Sequence variants of a minibinder against ribosomal protein uS10

The starting design is a 91-residue minibinder modelled against the small ribosomal subunit protein uS10 of Malacoplasma penetrans, where it sits with its first two strands paired to strands of the target.

Target sequence: MKNEMKIKLFSYDHRLLDQSVRKIIKSSQDSGAKVKGPIPLPTKKEIFTICRSPHVNKTSREQFERRTHQRLIILLNTTEKTKEYLKNIIIPSGVDIQITLR

Starting design: GKEVTFRIRGARMLIISFDDKKNEFIITAMYQFASIVFAIREDGSVTFRVYANDEDGNPLPEPAEEYNFAAGEDVNELIERVRKRDEARAQ

A model of the two together, with the target as the first chain:
């Protein structure tokens, strides 16, 4: 297996997302891992339209937008003995994660 | 090479750690009534344990379920099954 870990993080709250990203990067760098990123990925935008009224002369619509912010971190050399450095990295509610190991 | 992906959404808390005695990555996903602990070995094989949570939302000491996956096997259907079961209990 290659010494590579890809961590993709997703959140509706960009501040929470970037806070979590900084925690992962700092912990990894302090432990001597090589870190690529954070790489901002395209924000996913979802638009929801609610039609309220059958007004003949006027369309009453409300639009709600949800943005999913995405960041990618690539960690290299994560299978070495020095990995004891990755002590409990806590990621809060509101951040979804996808971890790929190679 | 063998690649494995873990898709974890909707957890109250996610903990990433490393067990240096076993040389394993540990991922803990805590939901309201259950927690999942993955132990990921160097060869990519995974032990997947499901714990019931106590009143404070912490996993009880003994797992309720345990599954073993070979390297490259997809565990995400099981992750999603546990998440959905937990969500349904919360309603």
């Amino acid at each position: 297996m290659k010494n590579e870990m890809k961590i993709k993080l997703f959140s509706y709250d960009h501040r929470l997302l970037d806070q979590s990203v900084r925690k992962i990067i700092k912990s990894s760098q302090d432990s001597g891992a090589k870190v690529k990123g954070p790489i901002p990925l395209p924000t996913k935008k979802e638009i929801f339209t609610i039609c309220r009224s059958p007004h003949v002369n006027k369309t009453s619509r409300e639009q709600f937008e949800r943005r999913t912010h995405q960041r990618l971190i690539i960690l290299l050399n994560t299978t070495e003995k020095t990995k004891e450095y990755l002590k409990n990295i806590i990621i809060p509610s509101g951040v979804d994660i996808q971890i790929t190991l190679r | 090479g063998k690649e494995v992906t873990f898709r974890i959404r909707g957890a109250r808390m996610l903990i990433i750690s490393f067990d240096d005695k076993k040389n394993e990555f540990i991922i803990t996903a805590m939901y309201q009534f259950a927690s999942i602990v993955f132990a990921i070995r160097e060869d990519g094989s995974v032990t997947f344990r499901v714990y019931a949570n106590d009143e404070d939302g912490n996993p009880l000491p003994e797992p309720a379920e345990e599954y073993n996956f070979a390297a490259g096997e997809d565990v995400n259907e099981l992750i999603e099954r546990v998440r959905k079961r937990d969500e349904a209990r919360a309603q």

In binder strand 1, V4, F6 and I8 form backbone hydrogen bonds with target L101, I99 and I97. In strand 2, R12, L14 and I16 do the same with target S93, I91 and I89. Binder L14, I16, F25, I27 and I40 cover a hydrophobic surface that includes target M5, L86, I91, I97, I99 and L101.

All structures and outcomes described here are predictions from a model, and none has been checked by experiment. Each mutant is made from, and compared with, the parent sequence, meaning the best design up to that point. Mutations are always in the binder.

Mutant 1. R12Q, L14H and F18D all fall in strand 2, where R12 pairs with target S93, L14 lies against target I91 and I97, and F18 rests on target K83. The calculation strongly disfavors the mutant and gives it no reliable placement. Polar groups probably suit this largely hydrophobic interface poorly, although the three effects cannot be separated.

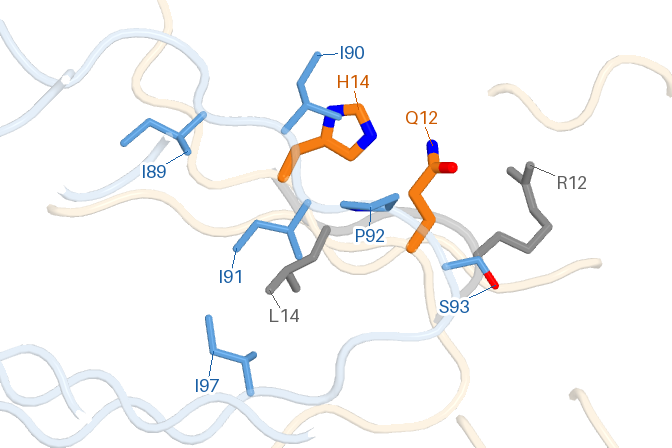
L14H and R12Q laid onto the parent's pose near target I89 to S93 and I97, with old side chains gray, new ones orange and target residues blue. The close-ups each come from a single predicted structure, whose polar contacts are dashed; the text follows the consensus of the predictions, so the two can differ.

Mutant 2. M13V puts a shorter, branched side chain where methionine lies against target I90. The modelled interface is rated about the same, and the parent sequence is retained. Valine only grazes target I90 and I91, and strand 2 loses backbone bonds to the target, while binder F25 gains target L101. These changes may offset one another.

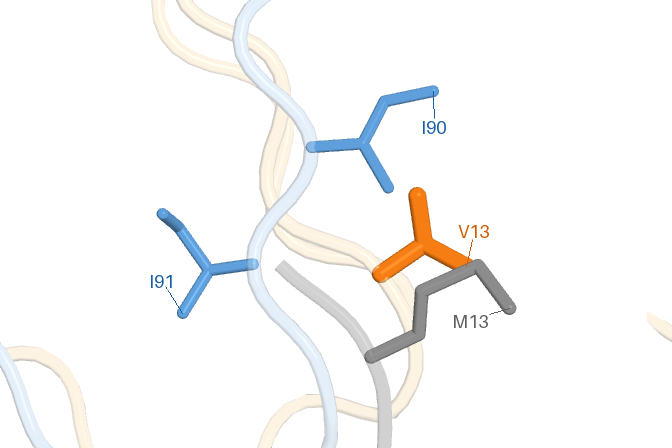
M13V beside target I90 and I91.

Mutant 3. F6L changes a strand 1 residue whose contact is a backbone hydrogen bond with target I99. The modelled interface improves, and F6L is carried forward. The bond persists, and side-chain contact with target L101 passes from binder V4 to F25. The smaller leucine may let neighboring side chains settle more comfortably.

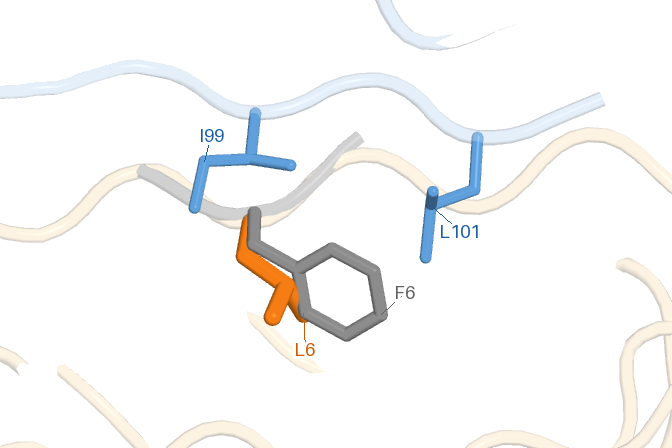
F6L beside target I99 and L101.

Mutant 4. L6A and I27V trim two residues that meet target I99, through the backbone and side chain respectively, while E42W enlarges a loop residue touching target M1. The combination is disfavored by the calculation. The pose shifts, with tryptophan spreading over the target's N-terminus and L75 to N77, while binder I16 leaves target I99 and binder F25 leaves target L101. Added contact at the periphery seems not to compensate for thinner packing at the center.

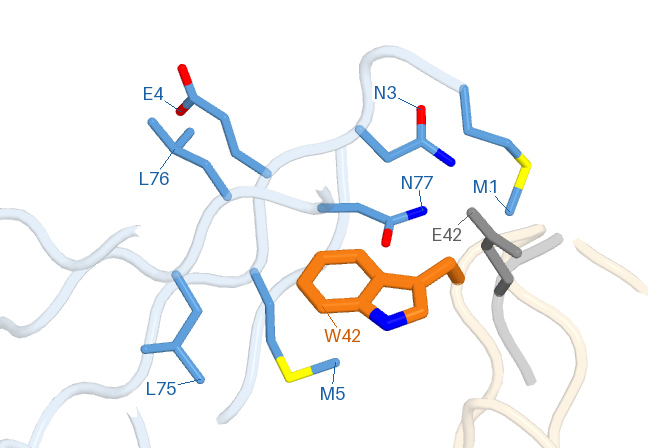
E42W near target M1, N3 to M5 and L75 to N77, with the parent binder laid onto the mutant's pose.

Mutant 5. R7I, L14Y and F25M alter three strands. In the parent sequence, R7 touches target Q98, L14 meets target I91 and I97, and F25 covers target M5 and L101. The modelled interface deteriorates. Each replacement keeps the same partners, so the contacts offer no clear explanation, though a tyrosine ring may be too bulky at position 14.

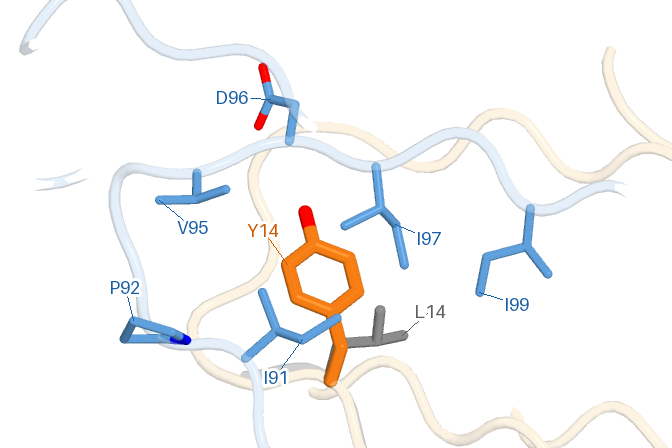
L14Y among target I91, P92, V95, D96, I97 and I99.

Mutant 6. L14T places a small, partly polar residue where leucine contacts target I91 and I97. It is strongly favored by the calculation and joins the parent sequence. Threonine keeps the backbone bond to I91 and the contact with I97. Binder I8 and I16 now lie against target I97 and I91, and binder E3 forms a salt bridge with target R102. Threonine's branching next to the backbone suits a strand, and its small size plausibly lets its neighbors close in.

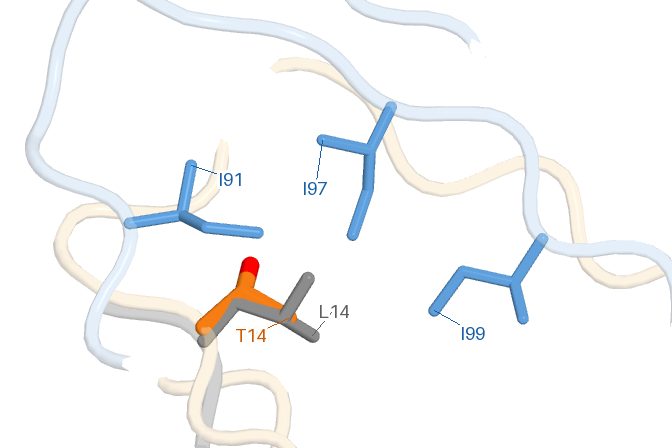
L14T beside target I91, I97 and I99.

Mutant 7. V4Q, T14D and I15V affect both pairing strands. V4 and T14 bond to the backbone of target L101 and I91, and I15 touches target N88. The modelled interface deteriorates sharply, and no dependable pose emerges. Aspartate is a likely contributor, being a poor strand former that would put a charge beside target isoleucines, but it is not tested alone.

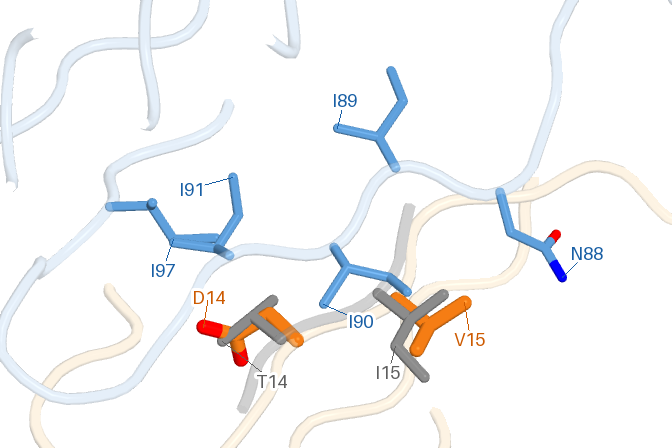
T14D and I15V near target N88 to I91 and I97.

Mutant 8. G44M adds a side chain in strand 5, where glycine makes no consistent contact with the target. The calculation is essentially indifferent, and the parent sequence stands. Methionine reaches target M1, L101 and R102, but any benefit may be offset by the cost of ordering a flexible side chain.

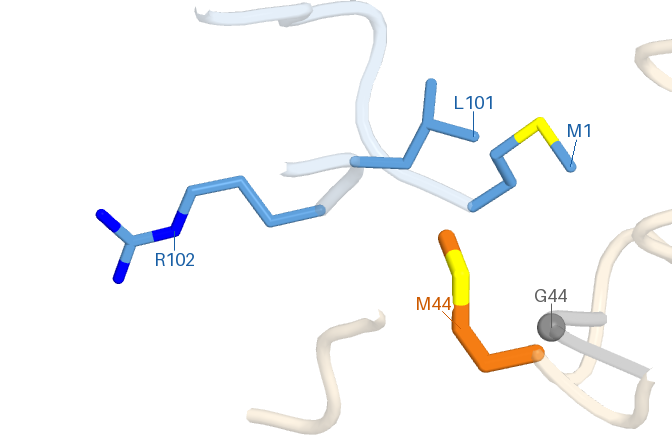
G44M beside target M1, L101 and R102.

Mutant 9. S17G and D20P are combined with G44M. S17 brushes target L86 and N88, loop residue D20 rests on target Y85, and G44 has no regular partner. The modelled interface improves, and all three mutations are carried forward. M44 meets target L101, G17 grazes target K87, and P20 makes no lasting contact. Binder V4, I15 and I16 gain packing against target L101, I90 and L86, respectively. Since G44M alone is neutral, the gain probably requires one or both of the other mutations, perhaps through an adjustment of strand 2 and the following loop.

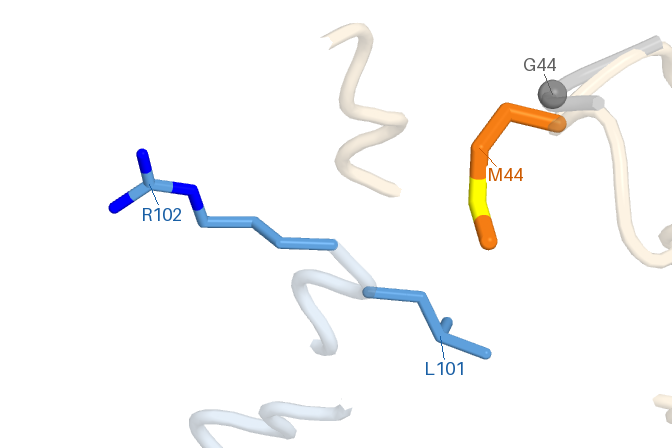
G44M beside target L101 and R102.

Mutant 10. R12L removes the charge from a residue paired through its backbone with target S93. The calculation disfavors it. The backbone bond survives, but binder V4, I15 and I16 lose the packing acquired in mutant 9, with I16 turning to target M5 and I99. A polar side chain may be better suited to the edge of this target loop.

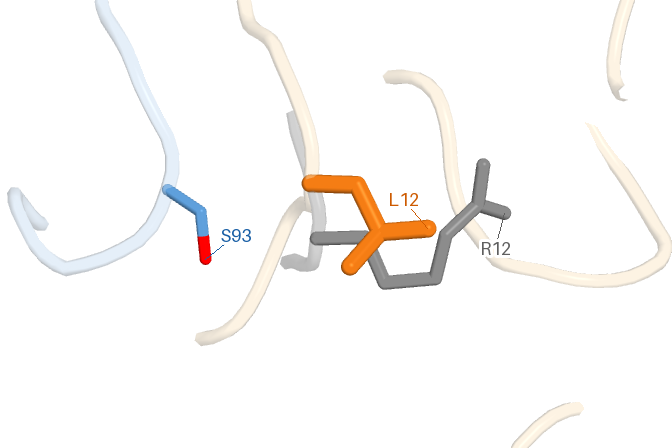
R12L beside target S93.

Mutant 11. N23R, F25P and M44W are made together. N23 hydrogen-bonds to target E80, F25 fits among target M5, K83, L86 and L101, and M44 also touches L101. The mutant is heavily disfavored by the calculation. Tryptophan extends to target M1 and R102, but arginine fails to engage E80, proline only skims K83, and the bonds to target S93 and D96 disappear. Proline lacks a backbone NH and probably disturbs strand 3, though the other mutations may matter as much.

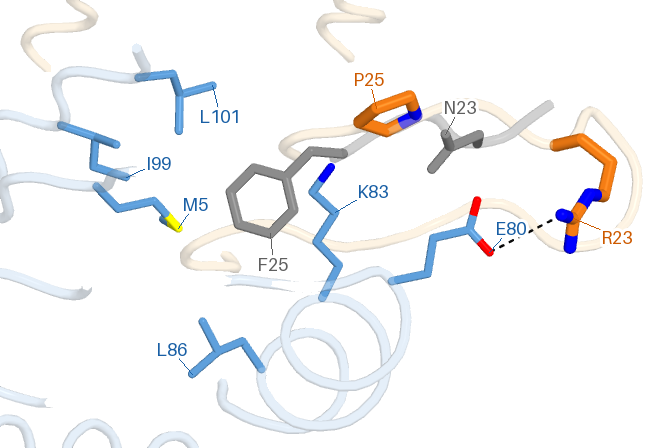
F25P and N23R near target M5, E80, K83, L86, I99 and L101.

Mutant 12. M44W alone enlarges the side chain resting on target L101. The modelled interface deteriorates. The ring keeps L101 and adds target M1 and R102, yet binder V4, I15 and I16 give up their packing against target L101, I90 and L86. A rigid, bulky group at this edge may alter how the paired strands sit.

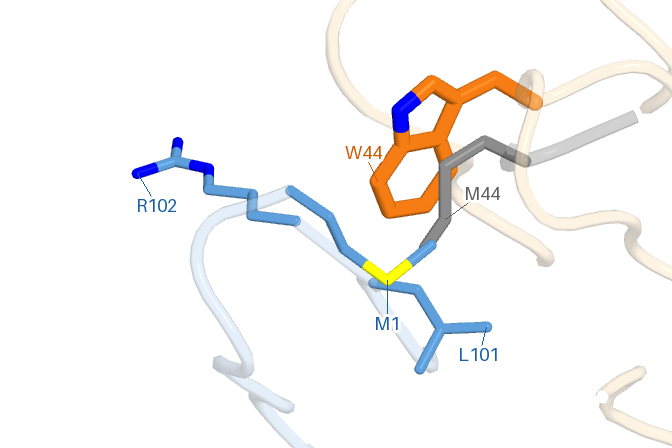
M44W beside target M1, L101 and R102.

Mutant 13. I27F introduces an aromatic ring in strand 3, where isoleucine contacts target I99. It is disfavored by the calculation. Phenylalanine reaches target M5 and L101 as well as I99, but the same packing by binder V4, I15 and I16 is lost. The ring may crowd a region that binder F25 already fills.

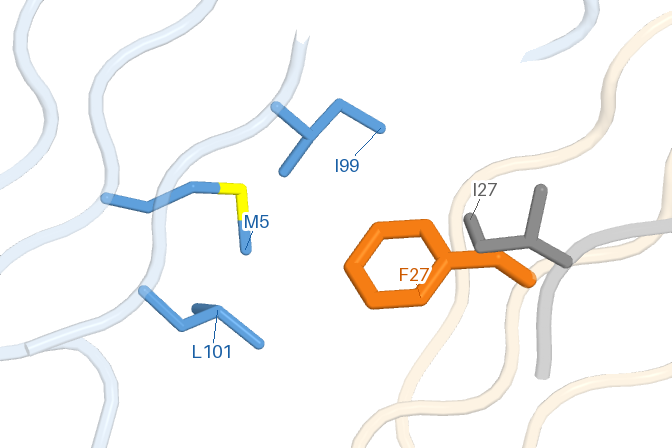
I27F among target M5, I99 and L101.

Mutant 14. N23Y replaces the small amide that touches and hydrogen-bonds to target E80. The modelled interface deteriorates severely. Tyrosine finds no stable partner, and the strand pairing slips: binder M13 takes over from T14 in bonding to target I91, and binder R12 releases target S93. Arginine also misses E80 in mutant 11, suggesting that asparagine's short reach helps position the binder against the target helix.

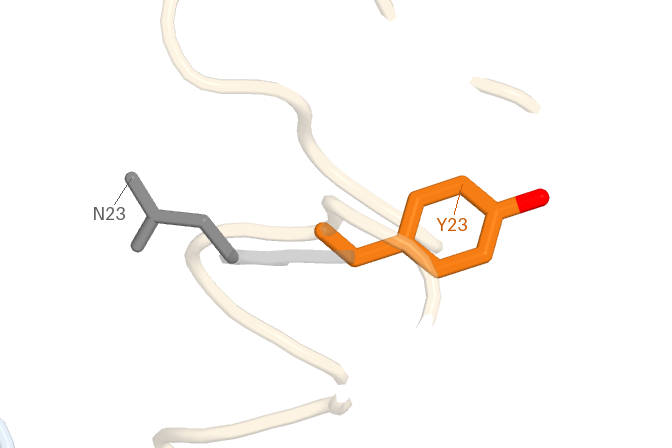
N23Y, with the parent binder laid onto the mutant's pose.

Mutant 15. F25H substitutes a smaller, more polar ring for the one lying among target M5, K83, L86 and L101. The calculation disfavors the change. Histidine retains M5 and L101 on the target's strands but loses K83 and L86 on its helix. It appears less able than phenylalanine to span this mostly nonpolar site.

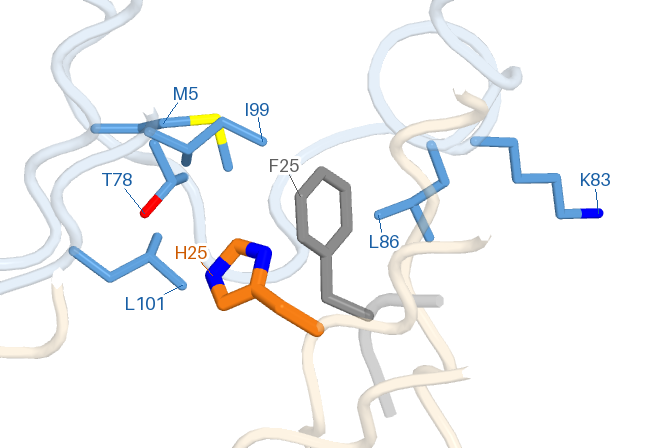
F25H among target M5, T78, K83, L86, I99 and L101.

Mutant 16. F25W puts a larger ring in the same site, between target M5 and L101 on one side and K83 and L86 on the other. The modelled interface deteriorates. Tryptophan keeps all of these except L86, and binder I16 loses its packing against target L86 and I89. Taken with histidine, this suggests that the site selects for shape and that an aromatic ring alone is not enough.

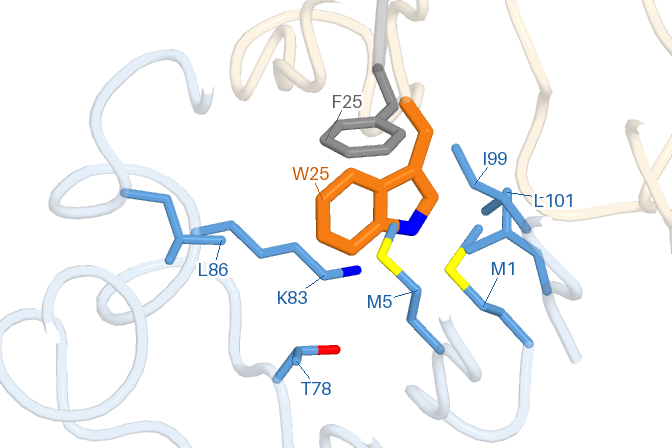
F25W among target M1, M5, T78, K83, L86, I99 and L101.

Mutant 17. I15E and F18L accompany F25W. I15 lies against target I90, F18 covers target E80, K83 and E84, and F25 bridges the target's helix and strands. This set is disfavored by the calculation. Glutamate still touches I90, leucine moves to target L86, and tryptophan meets target M5, T78, L86 and L101. Reduced coverage of the helix may contribute, but F25W is disfavored alone, so the effects of the other two remain uncertain.

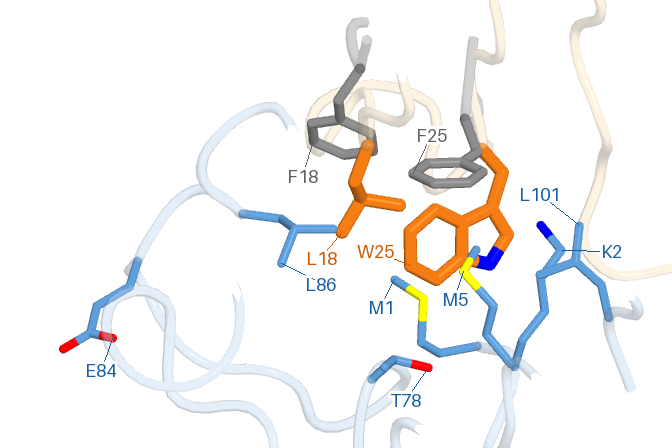
F25W and F18L near target M1, K2, M5, T78, E84, L86 and L101.

Mutant 18. R12F places an aromatic residue where arginine pairs with target S93. The modelled interface deteriorates. As with leucine, the backbone bond remains while binder V4, I15 and I16 lose packing against target L101, I90 and L86. The local contacts do not explain this, but both results fit a preference for a polar or charged side chain.

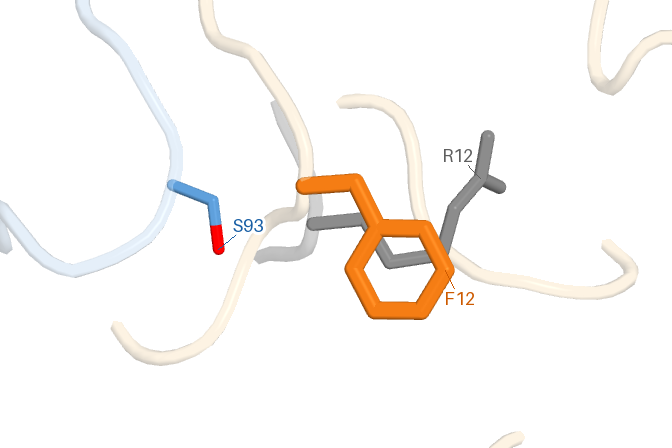
R12F beside target S93.

The best design overall is mutant 9, which carries F6L, L14T, S17G, D20P and G44M. The calculation strongly favors it over the starting design and predicts its interface with confidence.

Final design: GKEVTLRIRGARMTIIGFDPKKNEFIITAMYQFASIVFAIREDMSVTFRVYANDEDGNPLPEPAEEYNFAAGEDVNELIERVRKRDEARAQ

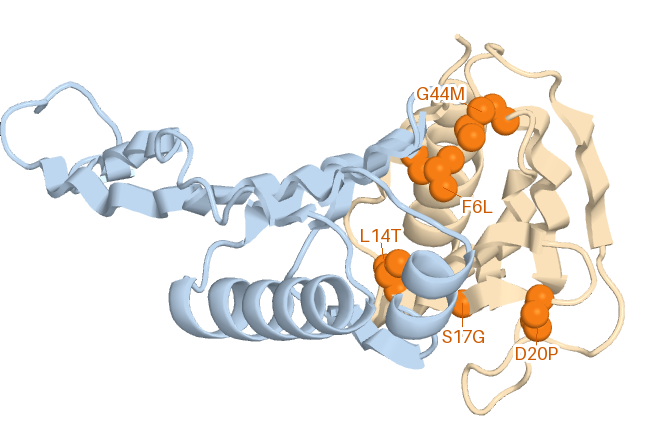
The final complex, with the target pale blue, the binder pale orange and side chains that differ from the start as orange spheres.

The predictions favor a binder that pairs strand 1 with target I97 to L101 and strand 2 with target N88 to S93, then covers the adjoining hydrophobic surface with side chains of moderate size. In the binder, leucine is preferred to phenylalanine at 6, isoleucine to phenylalanine at 27, and, most clearly, small, uncharged threonine to leucine at 14, with V4, I8, I15, I16 and I40 supplying further nonpolar packing. The target helix is best met by asparagine at binder position 23, bonded to target E80, and phenylalanine at 25, with binder F18 alongside. Arginine is preferred at binder position 12, while methionine at 44 is favored only in the combination with glycine at 17 and proline at 20.

The predictions argue against hydrophobic replacements at binder position 12, bulky rings at 23, 27 and 44, and histidine or tryptophan at 25. Charge or bulk at 14 and proline in strand 3 also look unfavorable, although that evidence comes only from combined mutations. Reaching more of the target brings no predicted gain when it disturbs the packing around the paired strands.